User: The target is a DUF7878 domain-containing protein from Hymenobacter.

Target sequence: MTDTDLKLEFTIQRCPTDDQLKYALAYLEGELIIKIDEQVYFHEPGIMLVEFGIVLNKWLAKVKATDQAVPMEYFTMDHDAGEGAILTLKPVDNACYLIHSIWQKSACPRLMNEQELTVAATSFIEGLHTELGRRGLVGLVATLS

Starting binder: MKTREERRAERKVERNRLYEEQSDEFEERVRRELGDVSEIDMAKLKADFFFVFAPEFRKEHDN

Here is the predicted structure of the unmutated complex.
């Protein structure tokens, strides 16, 4: 059994109603679960999953455009930004990051390399894209392209 | 004494209201300047616009 991995998992808890489709980005919510080495690091309901996916996509694009590590901070529309980001990828050097969250269940147990972060982010986005497509949420699918 | 869940729920109401307002204003501007666009293209434009609401986006361009 591999003892090291990083997984960004989700479940959809709430979909926009027909009246909310015009604002679907704000009304598609679910759980975000981050597991580091099979331990739950972060588990929060009611996350605007597509908002998070957009932030990850922009981070991925920046990472691909440079040979330097790229910081990332995710703030939600529904928390006090003065408390800090609910997810931070803080570069330690050109290839490694420290993960932090104001809502972490425990301190991140180790440094994360860029490749494992990009694999997990890509997997999250691909999984979300597929699930939105299965549910017929075409506008939201388009936002994750 | 409020829980995190209660604080998020309160903030969510106001942020959803602001999102709808800004989304409607943005859509009106797009239609005025670009004419009819598909619902898919509108969704893509709104997603690009989304970072205007995020507190970090408002800091990014200046800081």
């Amino acid at each position: 059994m591999t003892d090291t991995d990083l997984k960004l998992e989700f479940t959809i808890q709430r979909c926009p109603t027909d009246d909310q489709l015009k604002y679907a980005l704000a009304y598609l919510e679910g759980e975000l679960i981050i597991k580091i080495d099979e331990q739950v690091y972060f588990h929060e309901p009611g996350i605007m999953l597509v908002e998070f996916g957009i932030v990850l996509n922009k981070w991925l694009a920046k990472v691909k455009a440079t040979d330097q590590a790229v910081p990332m901070e995710y703030f939600t529309m529904d928390h006090d930004a003065g408390e800090g980001a609910i997810l931070t990828l803080k570069p330690v050097d050109n290839a490694c990051y420290l993960i932090h969250s104001i809502w972490q269940k425990s301190a991140c147990p180790r440094l994360m390399n860029e490749q494992e972060l990009t694999v997990a982010a890509t997997s999250f986005i691909e999984g979300l894209h597929t699930e939105l497509g299965r549910r017929g949420l075409v506008g939201l699918v388009a936002t994750l392209s | 004494m409020k829980t995190r869940e209660e604080r998020r729920a309160e903030r969510k109401v106001e942020r959803n209201r602001l999102y709808e307002e800004q989304s409607d204003e943005f859509e009106e501007r797009v239609r005025r300047e670009l004419g009819d666009v598909s619902e898919i293209d509108m969704a893509k434009l709104k997603a690009d616009f989304f970072f205007v609401f995020a507190p970090e986006f408002r800091k990014e361009h200046d800081n």

All structures and effects on binding here are model predictions, with nothing measured in an assay.

If we introduce R8K and E20Q, should we expect the binder to improve?

Model: No, expect a decline. The binder's Arg8 forms salt bridges with the target's Glu44 and Asp78, hydrogen-bonds to the Pro45 and Gly46 backbone, and rests against Trp103. Lysine keeps only the Pro45 bond, while Gln20 preserves Glu20's contacts with target Tyr23 and Tyr27. The likely cost is losing arginine's broad guanidinium group, which can engage several partners at once. The starting design remains the current lead.

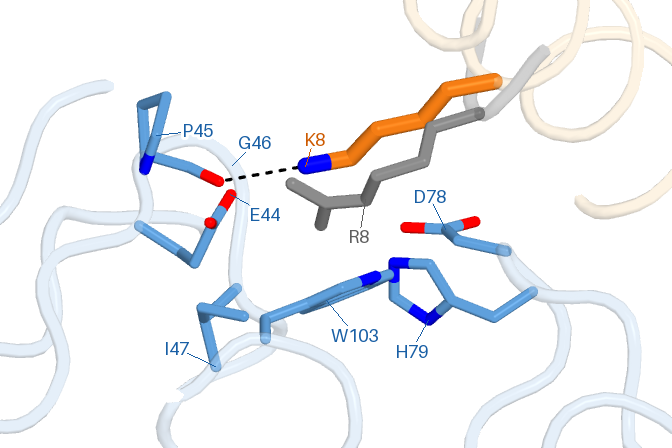
R8K near target Glu44, Pro45, Asp78 and Trp103, with the old side chain gray, the new one orange and target residues blue. Here and below, any dashes link polar atoms that lie close in one sampled model; some don't hold up in repeat predictions, and the text doesn't count them.

User: Are K44D and F51H likely to harm binding?

Model: Yes, they are predicted to be very harmful, and the model cannot place the variant reliably. On the binder's second helix, Lys44 lies against target Ala142, and Phe51 against Val55 and Lys58. Shorter or more polar side chains may cover these surfaces poorly.

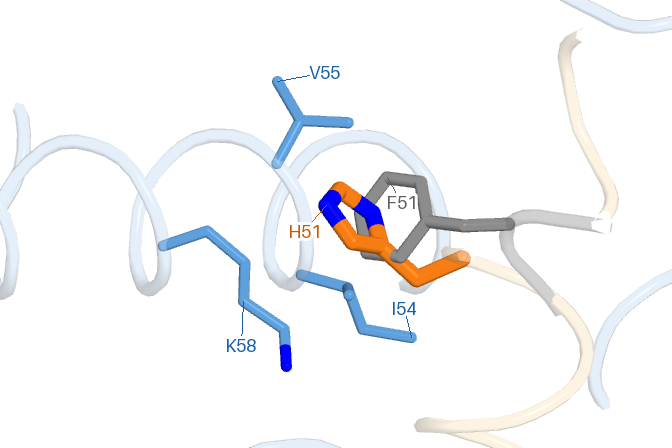
F51H beside target Ile54, Val55 and Lys58.

User: Would the R4W, K12L variant be a stronger or a weaker candidate?

Model: Much weaker, the model suggests, with no trustworthy bound arrangement. On the first helix, Arg4 pairs with target Glu44 and Lys12 with Glu29. Leucine would remove a repulsion from target Arg14, but hydrophobic replacements cannot form either salt bridge, which probably matters more.

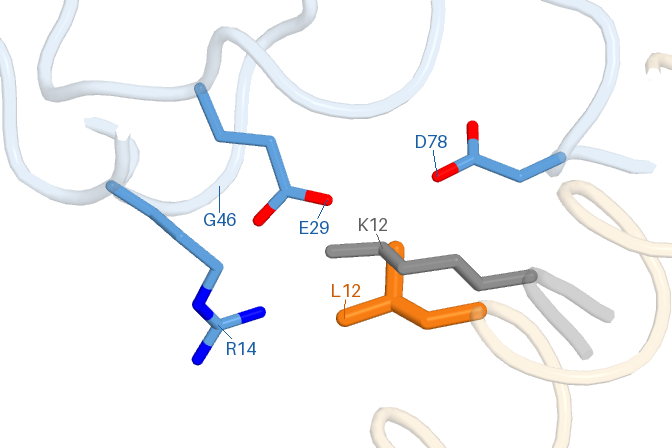
K12L near target Arg14, Glu29 and Asp78.

User: Should we expect an improvement from R15P and E60L?

Model: No, expect a steep decline, with the binding mode left uncertain. The binder's Arg15 touches target Met77, while Glu60 has no lasting contact. Proline lacks the backbone hydrogen a helix needs, so it may distort the first helix.

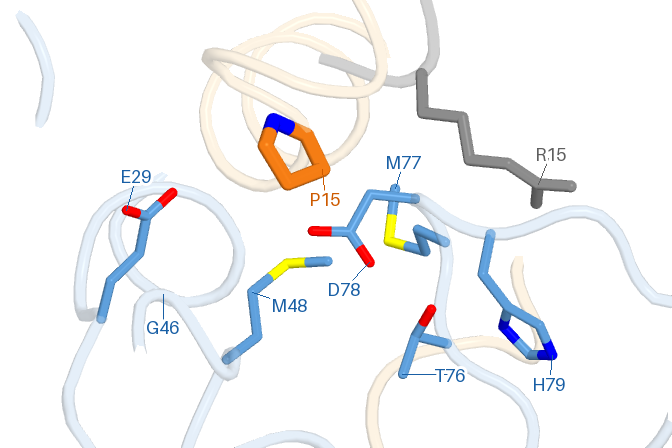
R15P laid onto the earlier design's pose, near target Met77 and Asp78.

User: Are R15K and A43F likely to be harmful?

Model: No, they are predicted to help greatly, and this variant becomes the current lead. Where Arg15 met only target Met77, Lys15 also reaches Met48 and Asp78, pairs with Glu29 and hydrogen-bonds to the Ala26 backbone. Phe43 extends alanine's contact with target Gly139 to Ala24, Leu25 and Leu140, apparently filling a hydrophobic patch. The whole binder shifts, and Arg8 loses its bridge to target Asp78. Neither mutation can take sole credit.

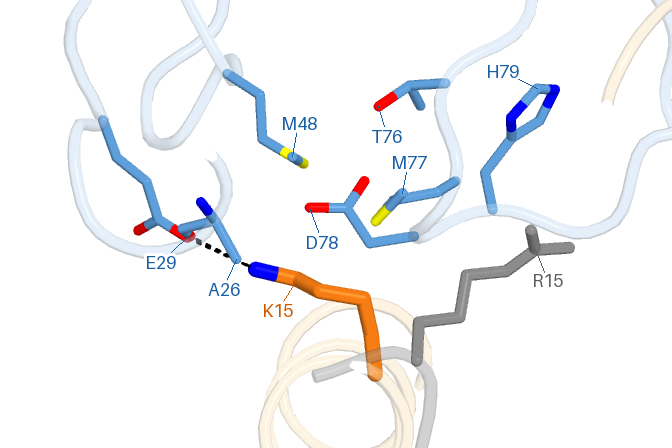
R15K among target Ala26, Glu29, Met48, Met77 and Asp78.

User: Does adding S23V and R58F give a stronger or a weaker candidate?

Model: A weaker one, by the prediction, so the current lead stays. Val23 touches target Tyr23 just as serine did, and Phe58 only grazes Phe75, where arginine had no stable partner. Meanwhile, the binder's Phe43 slips off target Leu25 and Leu140, which may outweigh that small addition.

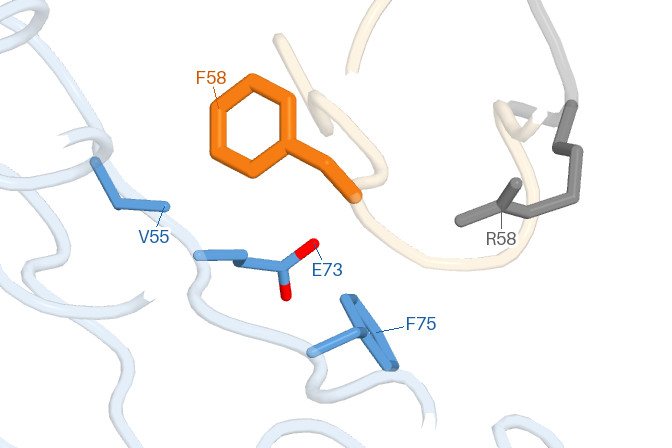
R58F near target Phe75, with the old binder laid onto the new pose.

User: If we introduce V37I, I40S, A54K and F57W, should the binder improve?

Model: Yes, an improvement is expected, and all four carry forward. The contacts do not explain it. Binder positions 37, in the loop, and 54 and 57, in the second helix, have no persistent target contact before or after. Ser40 merely brushes target Ala142, whereas isoleucine lay against both Val138 and Ala142.

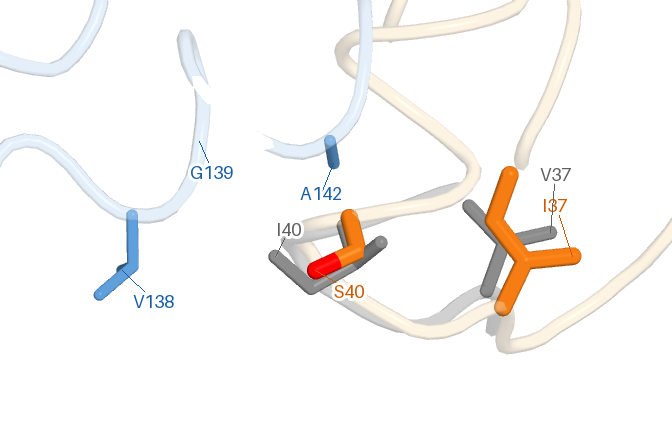
I40S and V37I, with target Val138, Gly139 and Ala142.

User: Would R4Y, R8A, N16S and E20R be likely to hurt binding?

Model: Yes, severely, according to the model. Tyr4 and Ala8 give up the arginines' hold on target Glu44 and Trp103, along with Arg8's backbone hydrogen bonds. Ser16 still touches target Tyr27, and Arg20 retains the contacts with Tyr23 and Tyr27. That points to the missing arginines as the likelier cause.

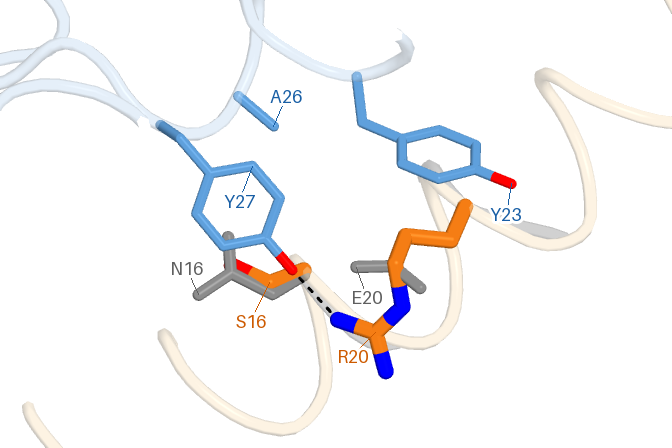
E20R and N16S beside target Tyr23, Ala26 and Tyr27.

User: On the current lead, would S23V and R58F make a stronger or a weaker candidate?

Model: Weaker again, the prediction suggests. Val23 adds target Lys22 to serine's Tyr23 contact, and Phe58 reaches Met77, which arginine did not. However, the binder's Lys15 loses its links to target Ala26, Glu29 and Met48, so the new contacts may come at the expense of existing ones.

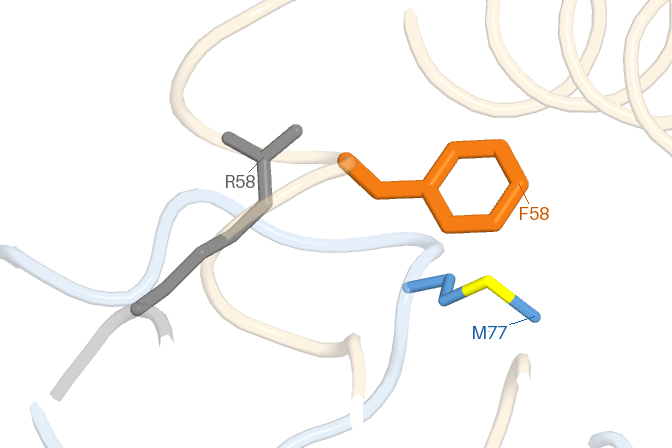
R58F beside target Met77, with the old binder laid onto the new pose.

User: Should we expect R4M and D48P to improve the binder?

Model: No, expect a large decline, with no dependable placement on the target. Methionine cannot reproduce Arg4's salt bridge to target Glu44. Proline removes Asp48's bridge to target Lys58 and may also kink the second helix.

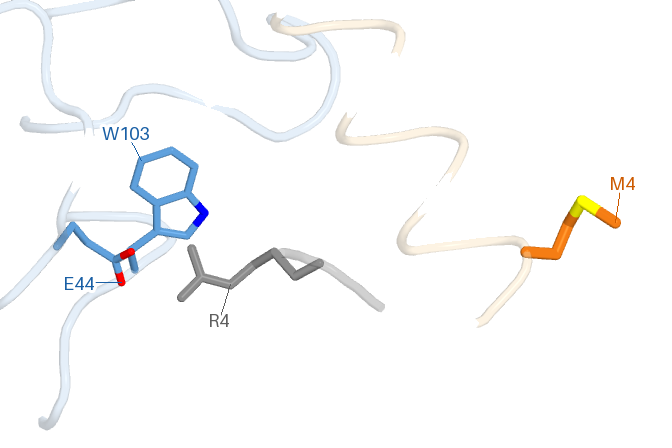
R4M laid onto the earlier design's pose, near target Glu44 and Trp103.

User: Is combining R4M, K15M, N16I and K44F likely to be harmful?

Model: Yes, it is predicted to be very harmful, and the model settles on no convincing complex. The methionines remove the charges that pair with target Glu44 and Glu29. Ile16 and Phe44 replace polar residues lying against target Tyr27 and Ala142. The lost charge pairing is a plausible cause, though the four effects cannot be separated.

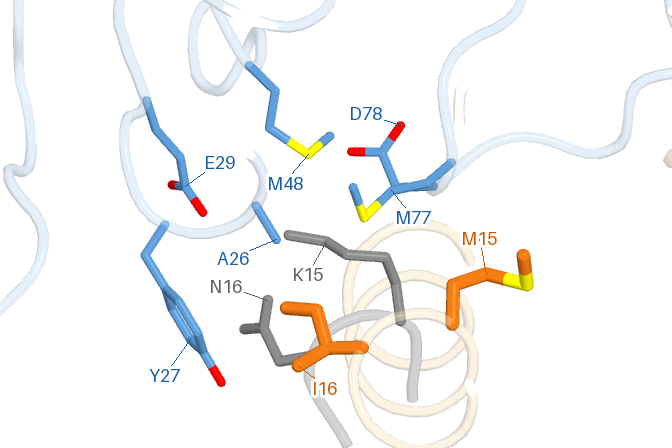
K15M and N16I near target Tyr27, Glu29, Met77 and Asp78.

User: Would the R8Y, K44F variant be stronger or weaker?

Model: Far weaker in the model. Tyr8 touches target Asp78, His79 and Trp103, but lacks arginine's Glu44 salt bridge and backbone hydrogen bonds. Phe44 trades lysine's contact with target Ala142 for a glancing one with Thr143. Aromatic bulk seems a poor substitute for Arg8's polar network.

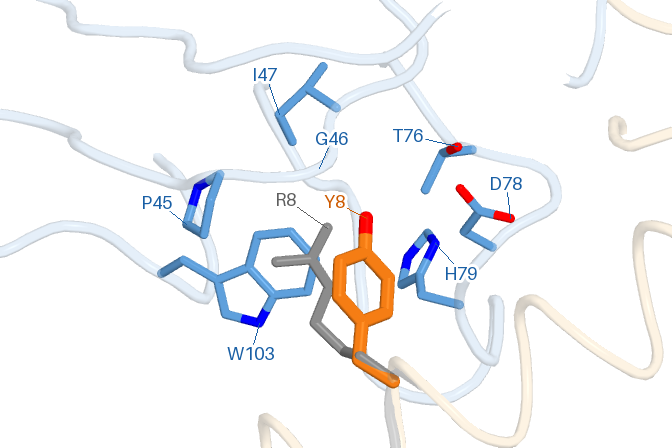
R8Y near target Pro45, Asp78, His79 and Trp103.

User: If we introduce Y19F and F43Y, should we expect an improvement?

Model: No, expect a decline, although contacts increase. Phe19 keeps target Tyr23, Ala26 and Met77 and adds Leu25. Tyr43 keeps phenylalanine's partners, adds target Thr143 and hydrogen-bonds to the Leu21 backbone. Burying that hydroxyl might carry a cost, but the contacts offer no clear explanation.

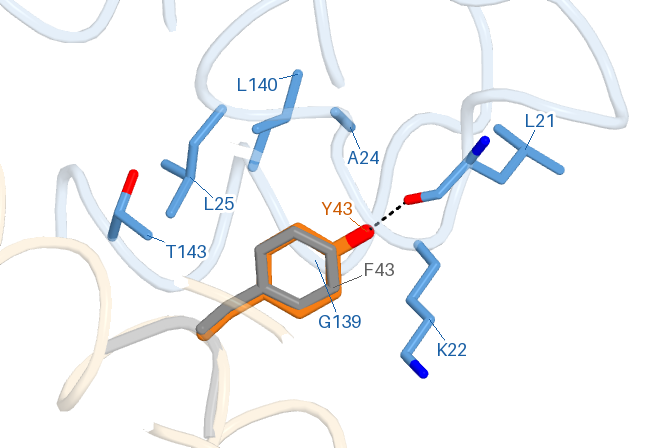
F43Y among target Leu21, Ala24, Leu25, Leu140 and Thr143.

User: Are K15G and F43W likely to harm binding?

Model: Yes, harm is predicted. Gly15 scarcely reaches target Met77 and loses lysine's other contacts, including the Glu29 salt bridge. Glycine also tends to destabilize helices. Trp43 exchanges target Leu140 for Thr143, so the larger ring probably offers little compensation.

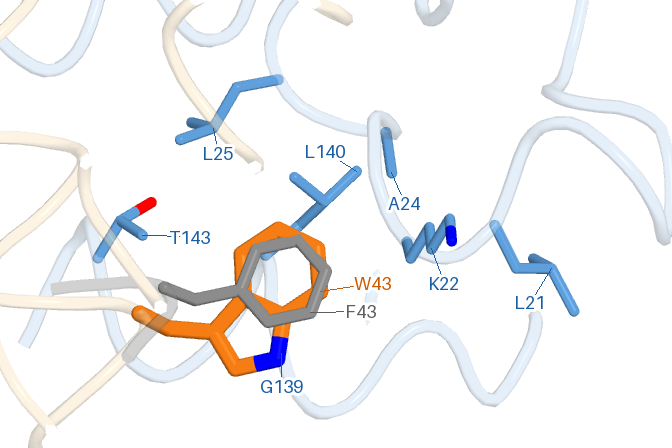
F43W beside target Ala24, Leu25, Leu140 and Thr143.

User: Would P55E with R58F be a stronger or a weaker candidate?

Model: Stronger, the model suggests, and it becomes the current lead. Unlike arginine, Phe58 nestles against target Phe75, Thr76, Met77 and Ala81, a largely nonpolar surface. Position 55 stays clear of the target, but removing its proline may let the second helix seat the ring better. That would fit R58F faring worse in the steps that kept Pro55, although those also included S23V. Elsewhere, the binder's Lys15 now pairs with target Asp78 instead of Glu29, and Phe43 moves from Leu25 toward Lys22.

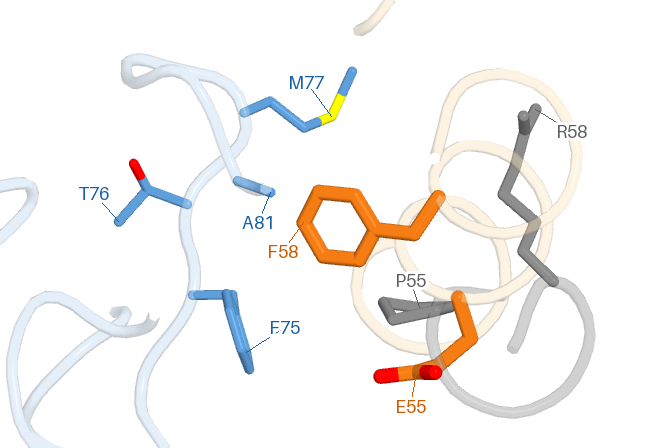
R58F and P55E with target Phe75, Thr76, Met77 and Ala81, the old binder laid onto the new pose.

User: Should we expect K15Y and F53T to improve the binder?

Model: No, expect a sharp decline. Tyr15 keeps target Met77 but loses lysine's Met48 contact and Asp78 salt bridge. Phe53 also lies against Met77 in the current lead, and threonine falls short of it. The variant probably suffers from giving up both charge pairing and hydrophobic cover.

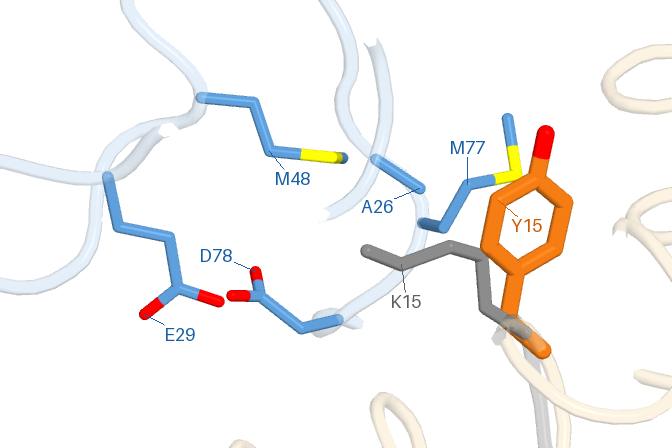
K15Y near target Met48, Met77 and Asp78.

User: Are N16Y, S23W, F43S and K44R likely to be harmful together?

Model: Yes, a large loss is predicted. Tyr16 keeps target Tyr27 and adds hydrogen bonds to Arg14 and Glu29, while Trp23 still meets only Tyr23. Ser43 touches target Ala142 but abandons phenylalanine's Lys22, Ala24 and Gly139 contacts, and Arg44 loses lysine's hold on Ala142. The first helix's gains apparently cannot offset the second's losses.

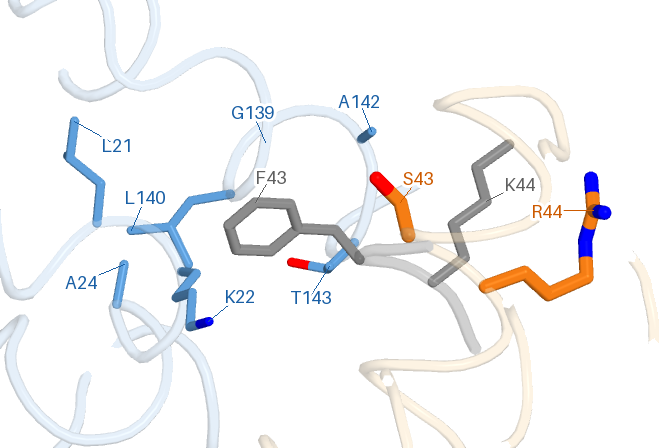
F43S and K44R near target Lys22, Ala24, Gly139 and Ala142.

User: Would the R8H, K12R, F50Y, F58D variant be stronger or weaker?

Model: Weaker, by the prediction, so it is not kept. His8 touches target Asp78, His79 and Trp103 but drops the Glu44 bridge and backbone bonds. Arg12 preserves lysine's bridges to target Glu29 and Asp78. Tyr50 gains a hydrogen bond to target Glu51 and swaps Met48 for Ala26. Asp58 leaves phenylalanine's patch, only skimming target Met77. Positions 8 and 58 look the likeliest causes.

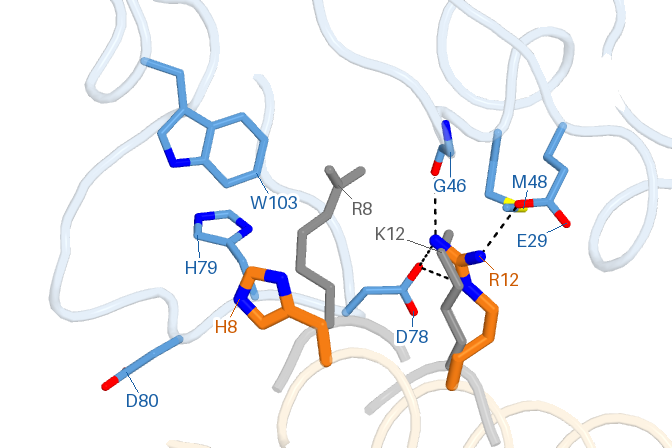
K12R and R8H near target Glu29, Gly46, Asp78 and Trp103.

User: Which design is best overall, and what does this target want from a binder?

Model: The best carries R15K, V37I, I40S, A43F, A54K, P55E, F57W and R58F. It is predicted to bind far better than the start, with a confidently modelled interface.

Final binder: MKTREERRAERKVEKNRLYEEQSDEFEERVRRELGDISESDMFKLKADFFFVFKEEWFKEHDN

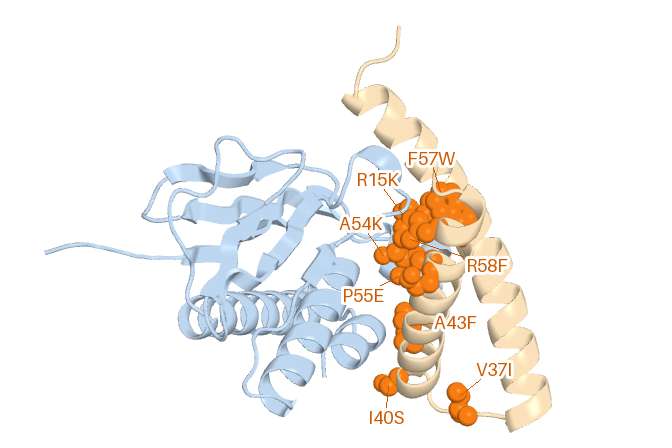
The final complex, with the target pale blue, the binder pale orange and side chains that differ from the start as orange spheres.

Every step changes several residues, so individual preferences are inferences. On the first helix, the predictions favor long, positive side chains facing the target's acidic residues: Arg4 and Arg8 for Glu44, Lys12 for Glu29 and Asp78, and Lys15 for Asp78. Further along, the binder's Tyr19, Glu20 and Asp24 gather around target Tyr23, with Asp24 also pairing with Lys22.

On the second helix, they favor aromatic rings. Phe43 covers target Ala24 and Gly139, Phe51 meets Ile54 and Val55, and Phe50, Phe53, Trp57 and Phe58 surround Met77. Among them, the binder's Lys54 now forms a salt bridge with target Glu51.

The predictions argue against neutralizing the first helix's positive charges, replacing Arg8 even with lysine, putting proline in either helix, or exchanging the interface phenylalanines for small or polar residues. Extra bulk or an extra hydrogen bond is not enough by itself, since the variants with tyrosine or tryptophan at position 43 are both predicted to bind less well.